The target was the crp-type helix-turn-helix domain of ArcR, a transcriptional regulator from Staphylococcus aureus. The site combined a helical surface of mixed hydrophobic and polar side chains with neighbouring loops, and the binder was a nanobody (VHH). All structures and outcomes here came from computation, and none was measured experimentally.

Target sequence: KFAKDRIIKLICHLCQTVGYDQDEFYEIKQFLTIQLMSDMAGISRETAGHIIHELKDEKLVVKDHKNWLVSKHL

Starting nanobody: QWQLVESGGGLVQAGGSLRLSCTASGFTGNIFYIGWYRQTAGNEREWVALISATGTIEYADSVKGRFTISRDNAKNTVYLQMNSLKPEDTAVYYCTAEAVSSSPSGWAGYWGQGTPVTVSS

Co-folded model of the target and the binder:
């Protein structure tokens, strides 16, 4: 779906620009909320939240305290 | 072309204050956020603060209550007011931004060249 592809592209972009390369995953330590992601992707906060929930269920992203851990398979 | 320029770094005693500036030039007003990172020798950059285009402001826990980020939209400039400085705040401070881009992703990330801050004890 286009919205999910946009969120995935956004996360991958942020991994490259502000992410930390940690052997098996990227870590994004910058403030990154569902609201900011929805603003950047041009979709509703509700839609972005559902997509992030799906990505978490797929083990492609994990929220660890304030950091996001992102699978290199995303 | 698009540039981020930091200024305001320097030497200050612990307990003192500095105000950093980050001016974005060449952007057409399509910046999603401007933020600050800092880096000490031998370590990875540490996120410090962020202000989004819609006015959302967030801080790293280590600086919350001591640092204040603000924006002057007319000058396309973001300020970081740093109060109650500690030796642990010693670092090179980098401005960063994410903006709309014609690249395939549609976003571009930008980094300034950095402004050094030294807090002596």
């Amino acid at each position: 779906k286009f919205a999910k592809d946009r969120i995935i592209k956004l996360i991958c972009h942020l991994c490259q620009t502000v992410g930390y390369d940690q052997d098996e995953f990227y870590e994004i330590k910058q403030f990154l909320t569902i609201q900011l992601m929805s603003d950047m992707a041009g979709i509703s906060r509700e839609t972005a939240g559902h997509i992030i929930h799906e990505l978490k269920d797929e083990k492609l992203v994990v929220k660890d305290h304030k950091n996001w851990l992102v699978s290199k398979h995303l | 072309q698009w540039q981020l320029v930091e200024s305001g770094g320097g030497l200050v005693q612990a307990g003192g204050s500095l105000r950093l500036s980050c001016t974005a030039s060449g952007f057409t007003g399509n910046i999603f956020y401007i933020g600050w990172y800092r880096q000490t020798a031998g370590n990875e950059r540490e996120w410090v603060a962020l202000i989004s285009a819609t006015g959302t402001i967030e801080y790293a826990d280590s600086v919350k209550g001591r640092f204040t980020i603000s924006r002057d939209n007319a000058k396309n400039t973001v300020y970081l007011q740093m109060n109650s400085l500690k030796p642990e705040d010693t670092a090179v401070y980098y401005c960063t931004a994410e903006a709309v881009s014609s690249s395939p992703s549609g976003w571009a990330g930008y980094w300034g060249q950095g402004t050094p801050v030294t807090v002596s004890s």

Numbering runs sequentially along each chain and follows no antibody scheme. The nanobody met the target with its framework and all three variable loops, CDR1 to CDR3. Each step applied one or more swaps to the working design, meaning the best nanobody so far, and was judged against it.

The first step was Phe32Tyr + Tyr33Phe + Trp107Val. In CDR1, Phe32 had rested on the target's Met40, while Tyr33 touched its Gln30, Leu36 and Met40 and hydrogen-bonded to Gln30. Trp107 in CDR3 had lain against ArcR's Arg6, Lys9, Leu10, His13 and Met40. The variant scored below the start and was set aside. It could not be placed reliably on the target, and no single swap could be blamed.

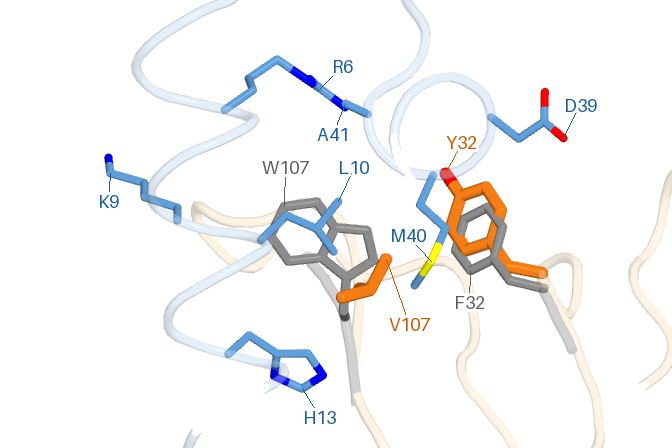
Trp107Val and Phe32Tyr are shown near target Arg6, His13 and Met40, with old side chains gray, new ones orange and target residues blue. Dashes in these pictures mark polar contacts in a single prediction; some don't hold up in repeat predictions, and the text doesn't count them.

Phe32Trp + Trp107Val + Ala108Glu replaced two rings that touched the target's Met40, along with a CDR3 alanine that grazed its His13. The result was a large predicted loss. No dependable binding position emerged, leaving the effects of altered bulk and added charge entangled.

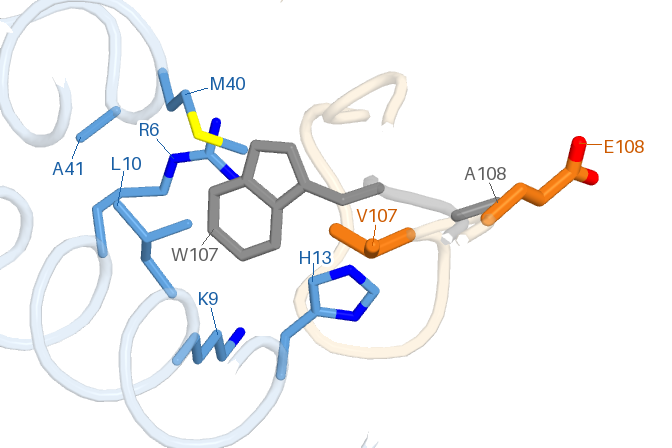
Trp107Val and Ala108Glu are overlaid on the earlier pose beside target Lys9, His13 and Met40.

Thr54Arg lengthened a CDR2 residue that had only just reached the target's Asp39. Predicted binding was improved, and this became the working design. Arg54 lay against ArcR's Gln35 and formed a salt bridge with Asp39, so its reach and positive charge probably supplied what threonine lacked. Elsewhere, binder Glu58 gained a salt bridge to target Lys66, and binder Tyr33 lost contact with target Met40.

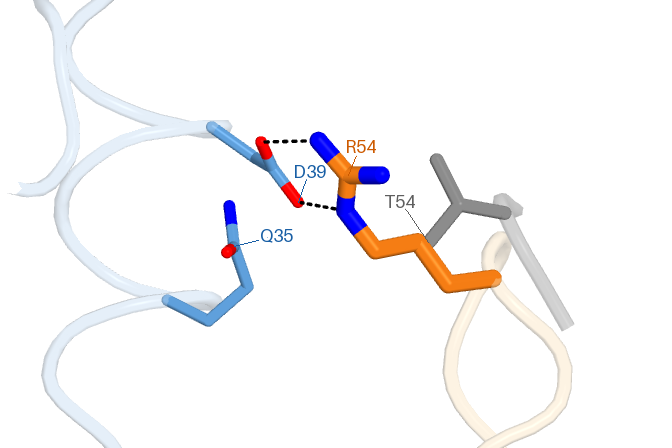
Thr54Arg is shown with target Gln35 and Asp39.

Leu50Ser changed a CDR2 side chain that had leaned on the target's Gln30. It scored far below the working design, and the model gave no trustworthy complex. A small, polar serine probably could not replace the nonpolar bulk that leucine offered this target loop.

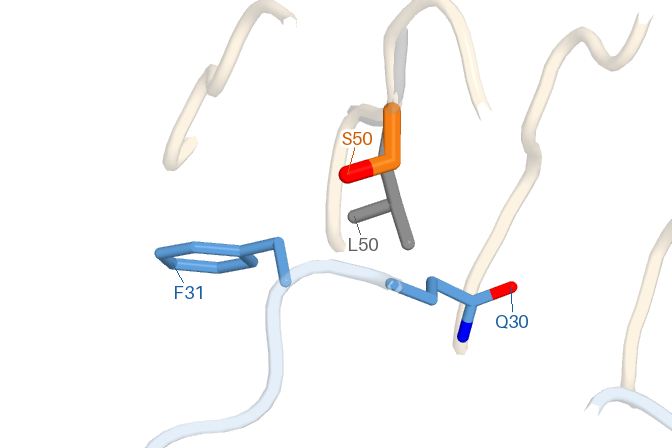
Leu50Ser is laid onto the earlier pose next to target Gln30 and Phe31.

Next came Arg54Leu + Glu58Ser + Trp107Val. Arg54 and Glu58 had formed salt bridges with the target's Asp39 and Lys66, respectively, and Trp107 had covered the patch around its Leu10. Predicted binding was sharply reduced. With no reliable pose to inspect, the cost of removing the charges could not be separated from that of removing the ring.

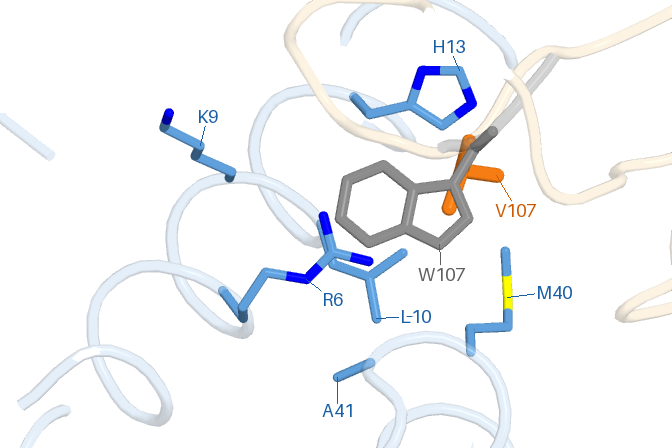
Trp107Val is superimposed on the earlier pose among target Arg6, Leu10, His13 and Met40.

Glu98Arg reversed a charge in CDR3, where the glutamate had hydrogen-bonded to the target's His13 and Thr17 and touched its Leu14 and Met40. The swap was predicted to impair binding severely, and the nanobody's placement became uncertain. Arginine is longer and donates hydrogen bonds where glutamate accepts them, so it probably suited neither the space nor the partners.

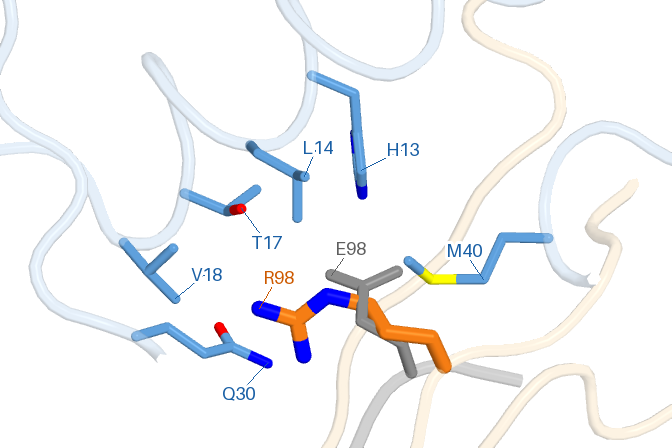
Glu98Arg appears with target His13, Leu14, Thr17 and Met40.

Tyr33Asn exchanged the CDR1 ring that touched the target's Leu36 and hydrogen-bonded to its Gln30. A large predicted loss followed, with no well-defined complex. Asparagine can also form hydrogen bonds, but it likely lacked the reach and packing surface of tyrosine.

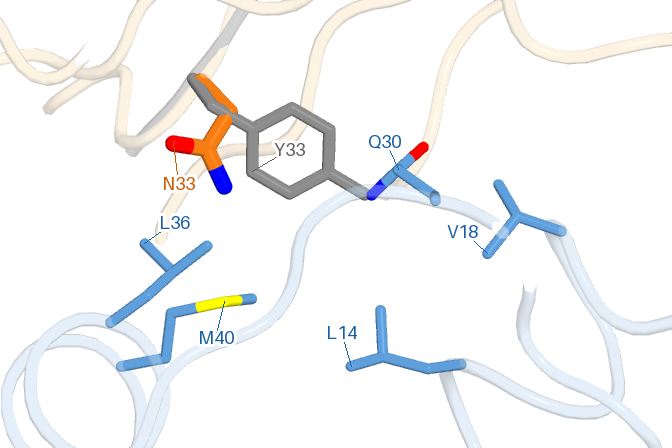
Tyr33Asn is overlaid on the earlier pose near target Gln30, Leu36 and Met40.

Glu58His altered the CDR2 residue that sat against the target's Phe31 and paired with its Lys66. The variant scored far above the working design and replaced it, carrying Arg54 along. His58 kept the Phe31 contact without the salt bridge, and its ring may have been a better neighbour for an aromatic side chain than a carboxylate was.

The framework contacts changed too, and may have contributed. Binder Tyr37 gained a hydrogen bond to the backbone of target Val18, while binder Trp47 gained a backbone hydrogen bond to target Tyr20 and contact with target Lys29. The binder's Tyr33 and Tyr37 both gave up their hydrogen bonds to ArcR's Gln30.

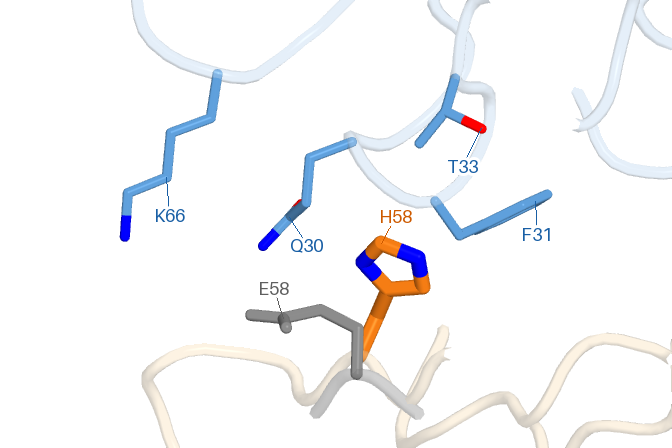
Glu58His is drawn with target Gln30, Phe31, Thr33 and Lys66.

Phe32Tyr + Leu50Tyr + Arg54His followed. Phe32 had touched the target's Met40, Leu50 by now its Phe31, and Arg54 its Gln35 and Asp39. Predicted binding was greatly reduced. The nanobody shifted and lost the framework contacts it had just gained. Tyr32 only brushed ArcR's Arg6 and Met40, and neither Tyr50 nor His54 held a consistent contact. Crowding at position 50 and the missing salt bridge were both plausible causes.

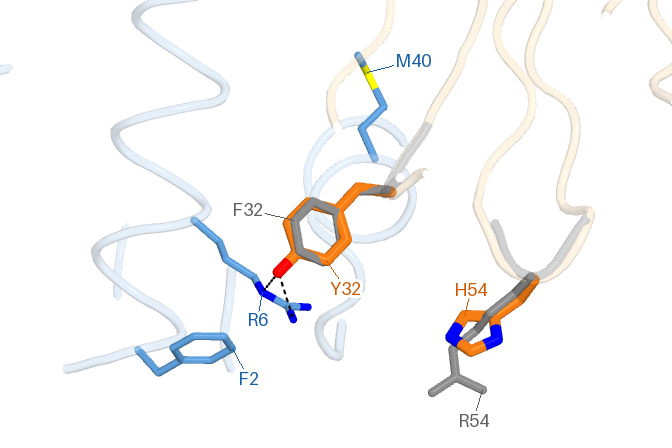
Phe32Tyr and Arg54His are shown with target Phe2, Arg6 and Met40, the old binder laid onto the new pose.

In Phe32Tyr + Leu50Ile + Gly109His, the first two positions had contacted the target's Met40 and Phe31, respectively, and Gly109 in CDR3 had scarcely reached its His13. This brought a predicted gain, and all three swaps entered the working design. Tyr32 touched ArcR's Asp39 as well as Met40, Ile50 stayed on its Phe31, and His109 met its Thr17. Binder Tyr33 also reached target Phe31. The broader packing may have outweighed two apparent costs: binder Glu98 left target Leu14, and binder Lys64 approached the like-charged target Lys66. No one swap could be credited from this step alone.

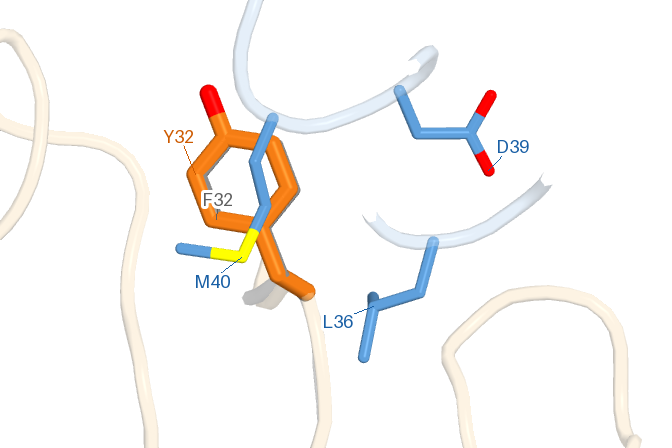
Phe32Tyr is shown beside target Leu36, Asp39 and Met40.

Tyr32Leu replaced the ring spanning the target's Asp39 and Met40. It scored below the working design. Leu32 retained only the Met40 contact, suggesting that a hydrophobic side chain did part of the job and the longer tyrosine did more.

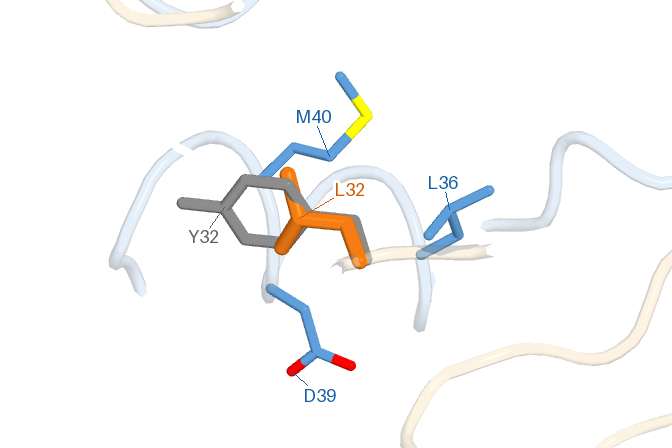
Tyr32Leu is shown beside target Leu36, Asp39 and Met40.

Tyr32Phe + Tyr33Ala + Trp107Glu changed three aromatic residues that converged on the target's Met40, with Tyr33 also touching its Leu14, Phe31 and Leu36. The combination was predicted to impair binding greatly, and no pose could be assigned with confidence. Removing two large rings probably stripped away much of the hydrophobic contact, although the individual costs were unresolved.

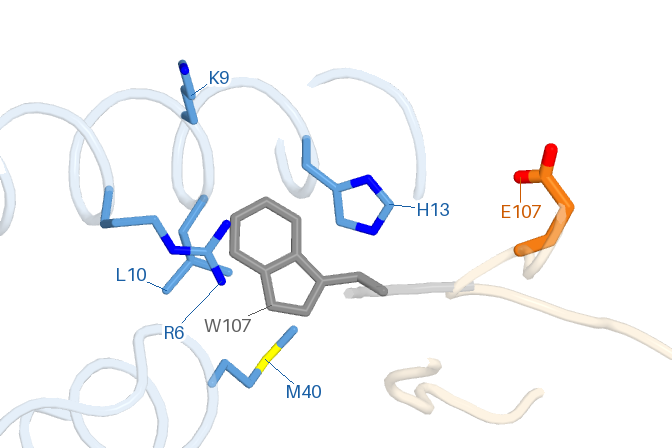
Trp107Glu is laid onto the earlier pose among target Arg6, Lys9, Leu10, His13 and Met40.

Another step combined His58Asn + Ser105Asp + Trp107Val. His58 had rested on the target's Phe31, Ser105 in CDR3 had made a backbone hydrogen bond to its Arg6, and Trp107 had covered the adjoining helical patch. The predicted loss was large. Asn58 hydrogen-bonded to the Phe31 backbone, but Asp105 had no stable partner and Val107 reached only target His13. Binder Tyr32 and Tyr33 also lost contacts, and new hydrogen bonds from binder Ser52 and Arg54 apparently did not compensate.

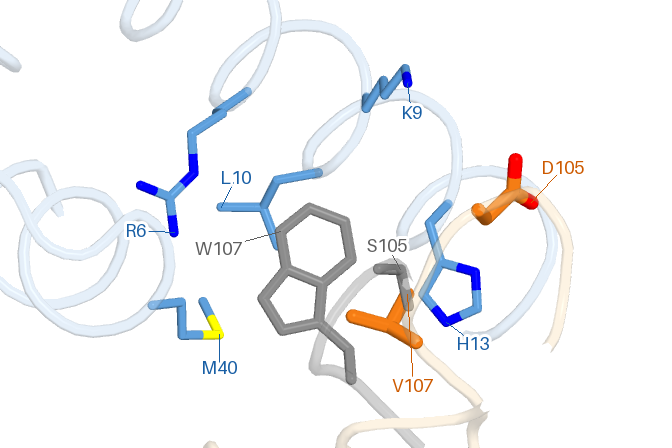
Trp107Val and Ser105Asp appear with target Arg6, Lys9, His13 and Met40.

Ser105Ala removed the hydroxyl from the residue whose backbone bonded to the target's Arg6. Predicted binding was essentially unchanged, and the working design kept serine. Alanine made the same bond, which suggested that the main chain mattered here and the hydroxyl added little.

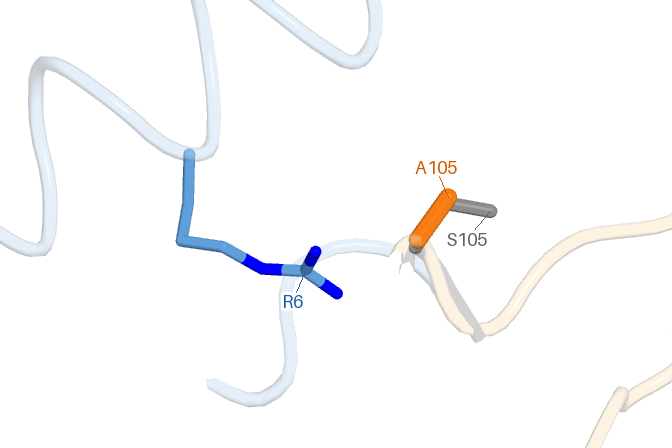
Ser105Ala is drawn next to target Arg6.

Trp107Val was then made alone. The tryptophan had contacted the target's Arg6, Lys9, Leu10, His13 and Met40, and had hydrogen-bonded to the Met40 backbone. This variant scored far below the working design and had no reliable placement. Valine offers neither the broad face of an indole nor its hydrogen-bond donor, which likely explained the result. The swap may therefore have burdened the earlier combinations that contained it.

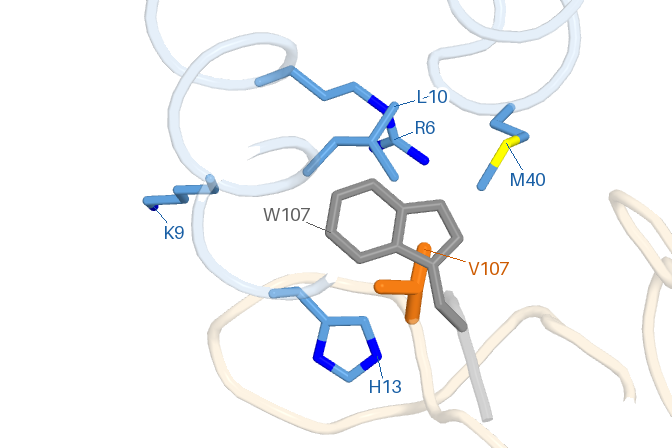
Trp107Val is shown among target Arg6, Lys9, Leu10, His13 and Met40.

Tyr33Met put a flexible chain in place of the ring that touched the target's Leu14, Phe31, Leu36 and Met40. Predicted binding was reduced. Met33 held on to Phe31 alone. Together with the asparagine result, this suggested that the position needed a broad ring and that hydrophobicity by itself was insufficient.

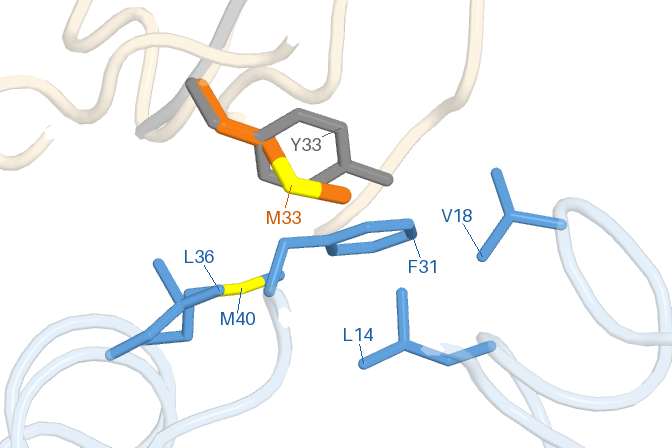
Tyr33Met appears with target Leu14, Phe31, Leu36 and Met40.

Glu98Tyr + Trp107Val + His109Phe reworked CDR3, where Glu98 and Trp107 had both touched the target's His13 and Met40, and His109 its Thr17. A large predicted loss resulted. The nanobody adopted a different pose, with Tyr98 bonding to the backbone of ArcR's Arg6 and touching its Ala41, Val107 on its Lys9, and Phe109 against its Lys9, Leu10 and His13. The new rings thus reached part of the tryptophan's former patch, apparently without making up for the original arrangement.

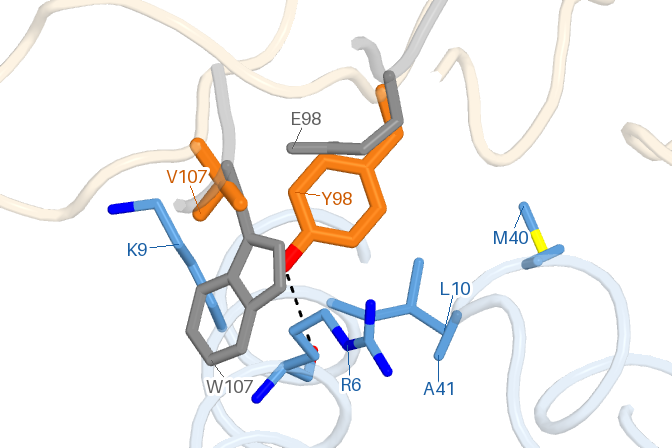
Glu98Tyr and Trp107Val are shown with target Arg6, Lys9 and Ala41, the old binder laid onto the new pose.

Tyr32Glu placed an acid where the ring had lain across the target's Asp39 and Met40. It was predicted to impair binding strongly. Glu32 kept only the Met40 contact, and the pose shifted. Binder Ile50 gained target Leu36, but Tyr33 lost the target's Phe31 and Leu36, and Trp47 lost its bond to target Tyr20. Repulsion from Asp39 may explain why glutamate cost more than leucine had.

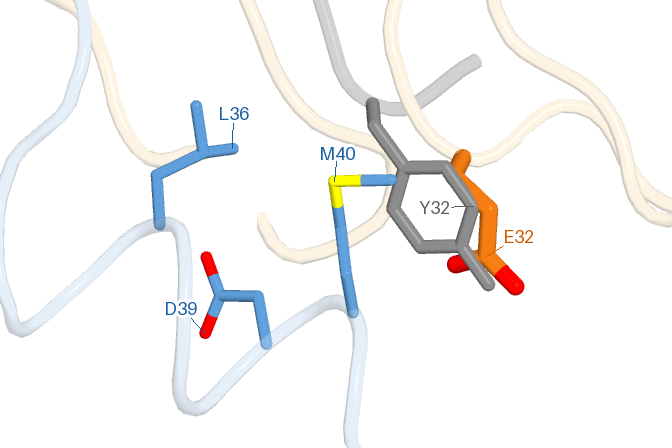
Tyr32Glu is shown beside target Leu36, Asp39 and Met40.

The best design of the series carried Phe32Tyr + Leu50Ile + Thr54Arg + Glu58His + Gly109His. It scored far above the start, and its interface was modelled with confidence.

Its sequence: QWQLVESGGGLVQAGGSLRLSCTASGFTGNIYYIGWYRQTAGNEREWVAIISARGTIHYADSVKGRFTISRDNAKNTVYLQMNSLKPEDTAVYYCTAEAVSSSPSGWAHYWGQGTPVTVSS

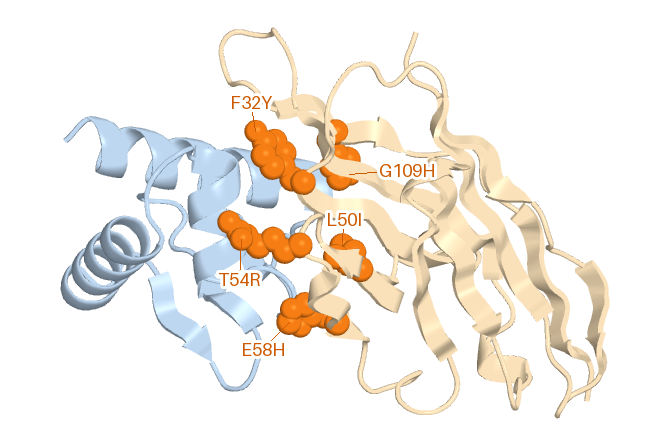
The whole final complex is shown with the target pale blue, the binder pale orange and the side chains that differ from the start as orange spheres.

Overall, the predictions favored aromatic side chains gathered around the target's Met40. Single swaps supported the binder's Trp107 on the patch formed with ArcR's Arg6, Lys9, Leu10 and His13, Tyr33 against its Leu14, Phe31 and Leu36, and Tyr32 beside its Asp39. Around this core they favored Glu98 as a hydrogen-bond partner for target His13, a long positive side chain at 54 for target Asp39, and histidine over glutamate at 58 against target Phe31. Position 50 did best with a branched hydrophobic residue, although Ile50 and His109 were only assessed within a group. Position 105 accepted serine or alanine, and the better-scoring pose kept framework Tyr37 and Trp47 bonded to the target's Val18 and Tyr20.

The predictions argued against shrinking the rings at binder positions 32, 33 and 107, placing an acid at 32 or arginine at 98, and leaving a small polar residue at 50. They favored broad packing on ArcR's hydrophobic surface, with each nearby charge suited to the target residue it faced.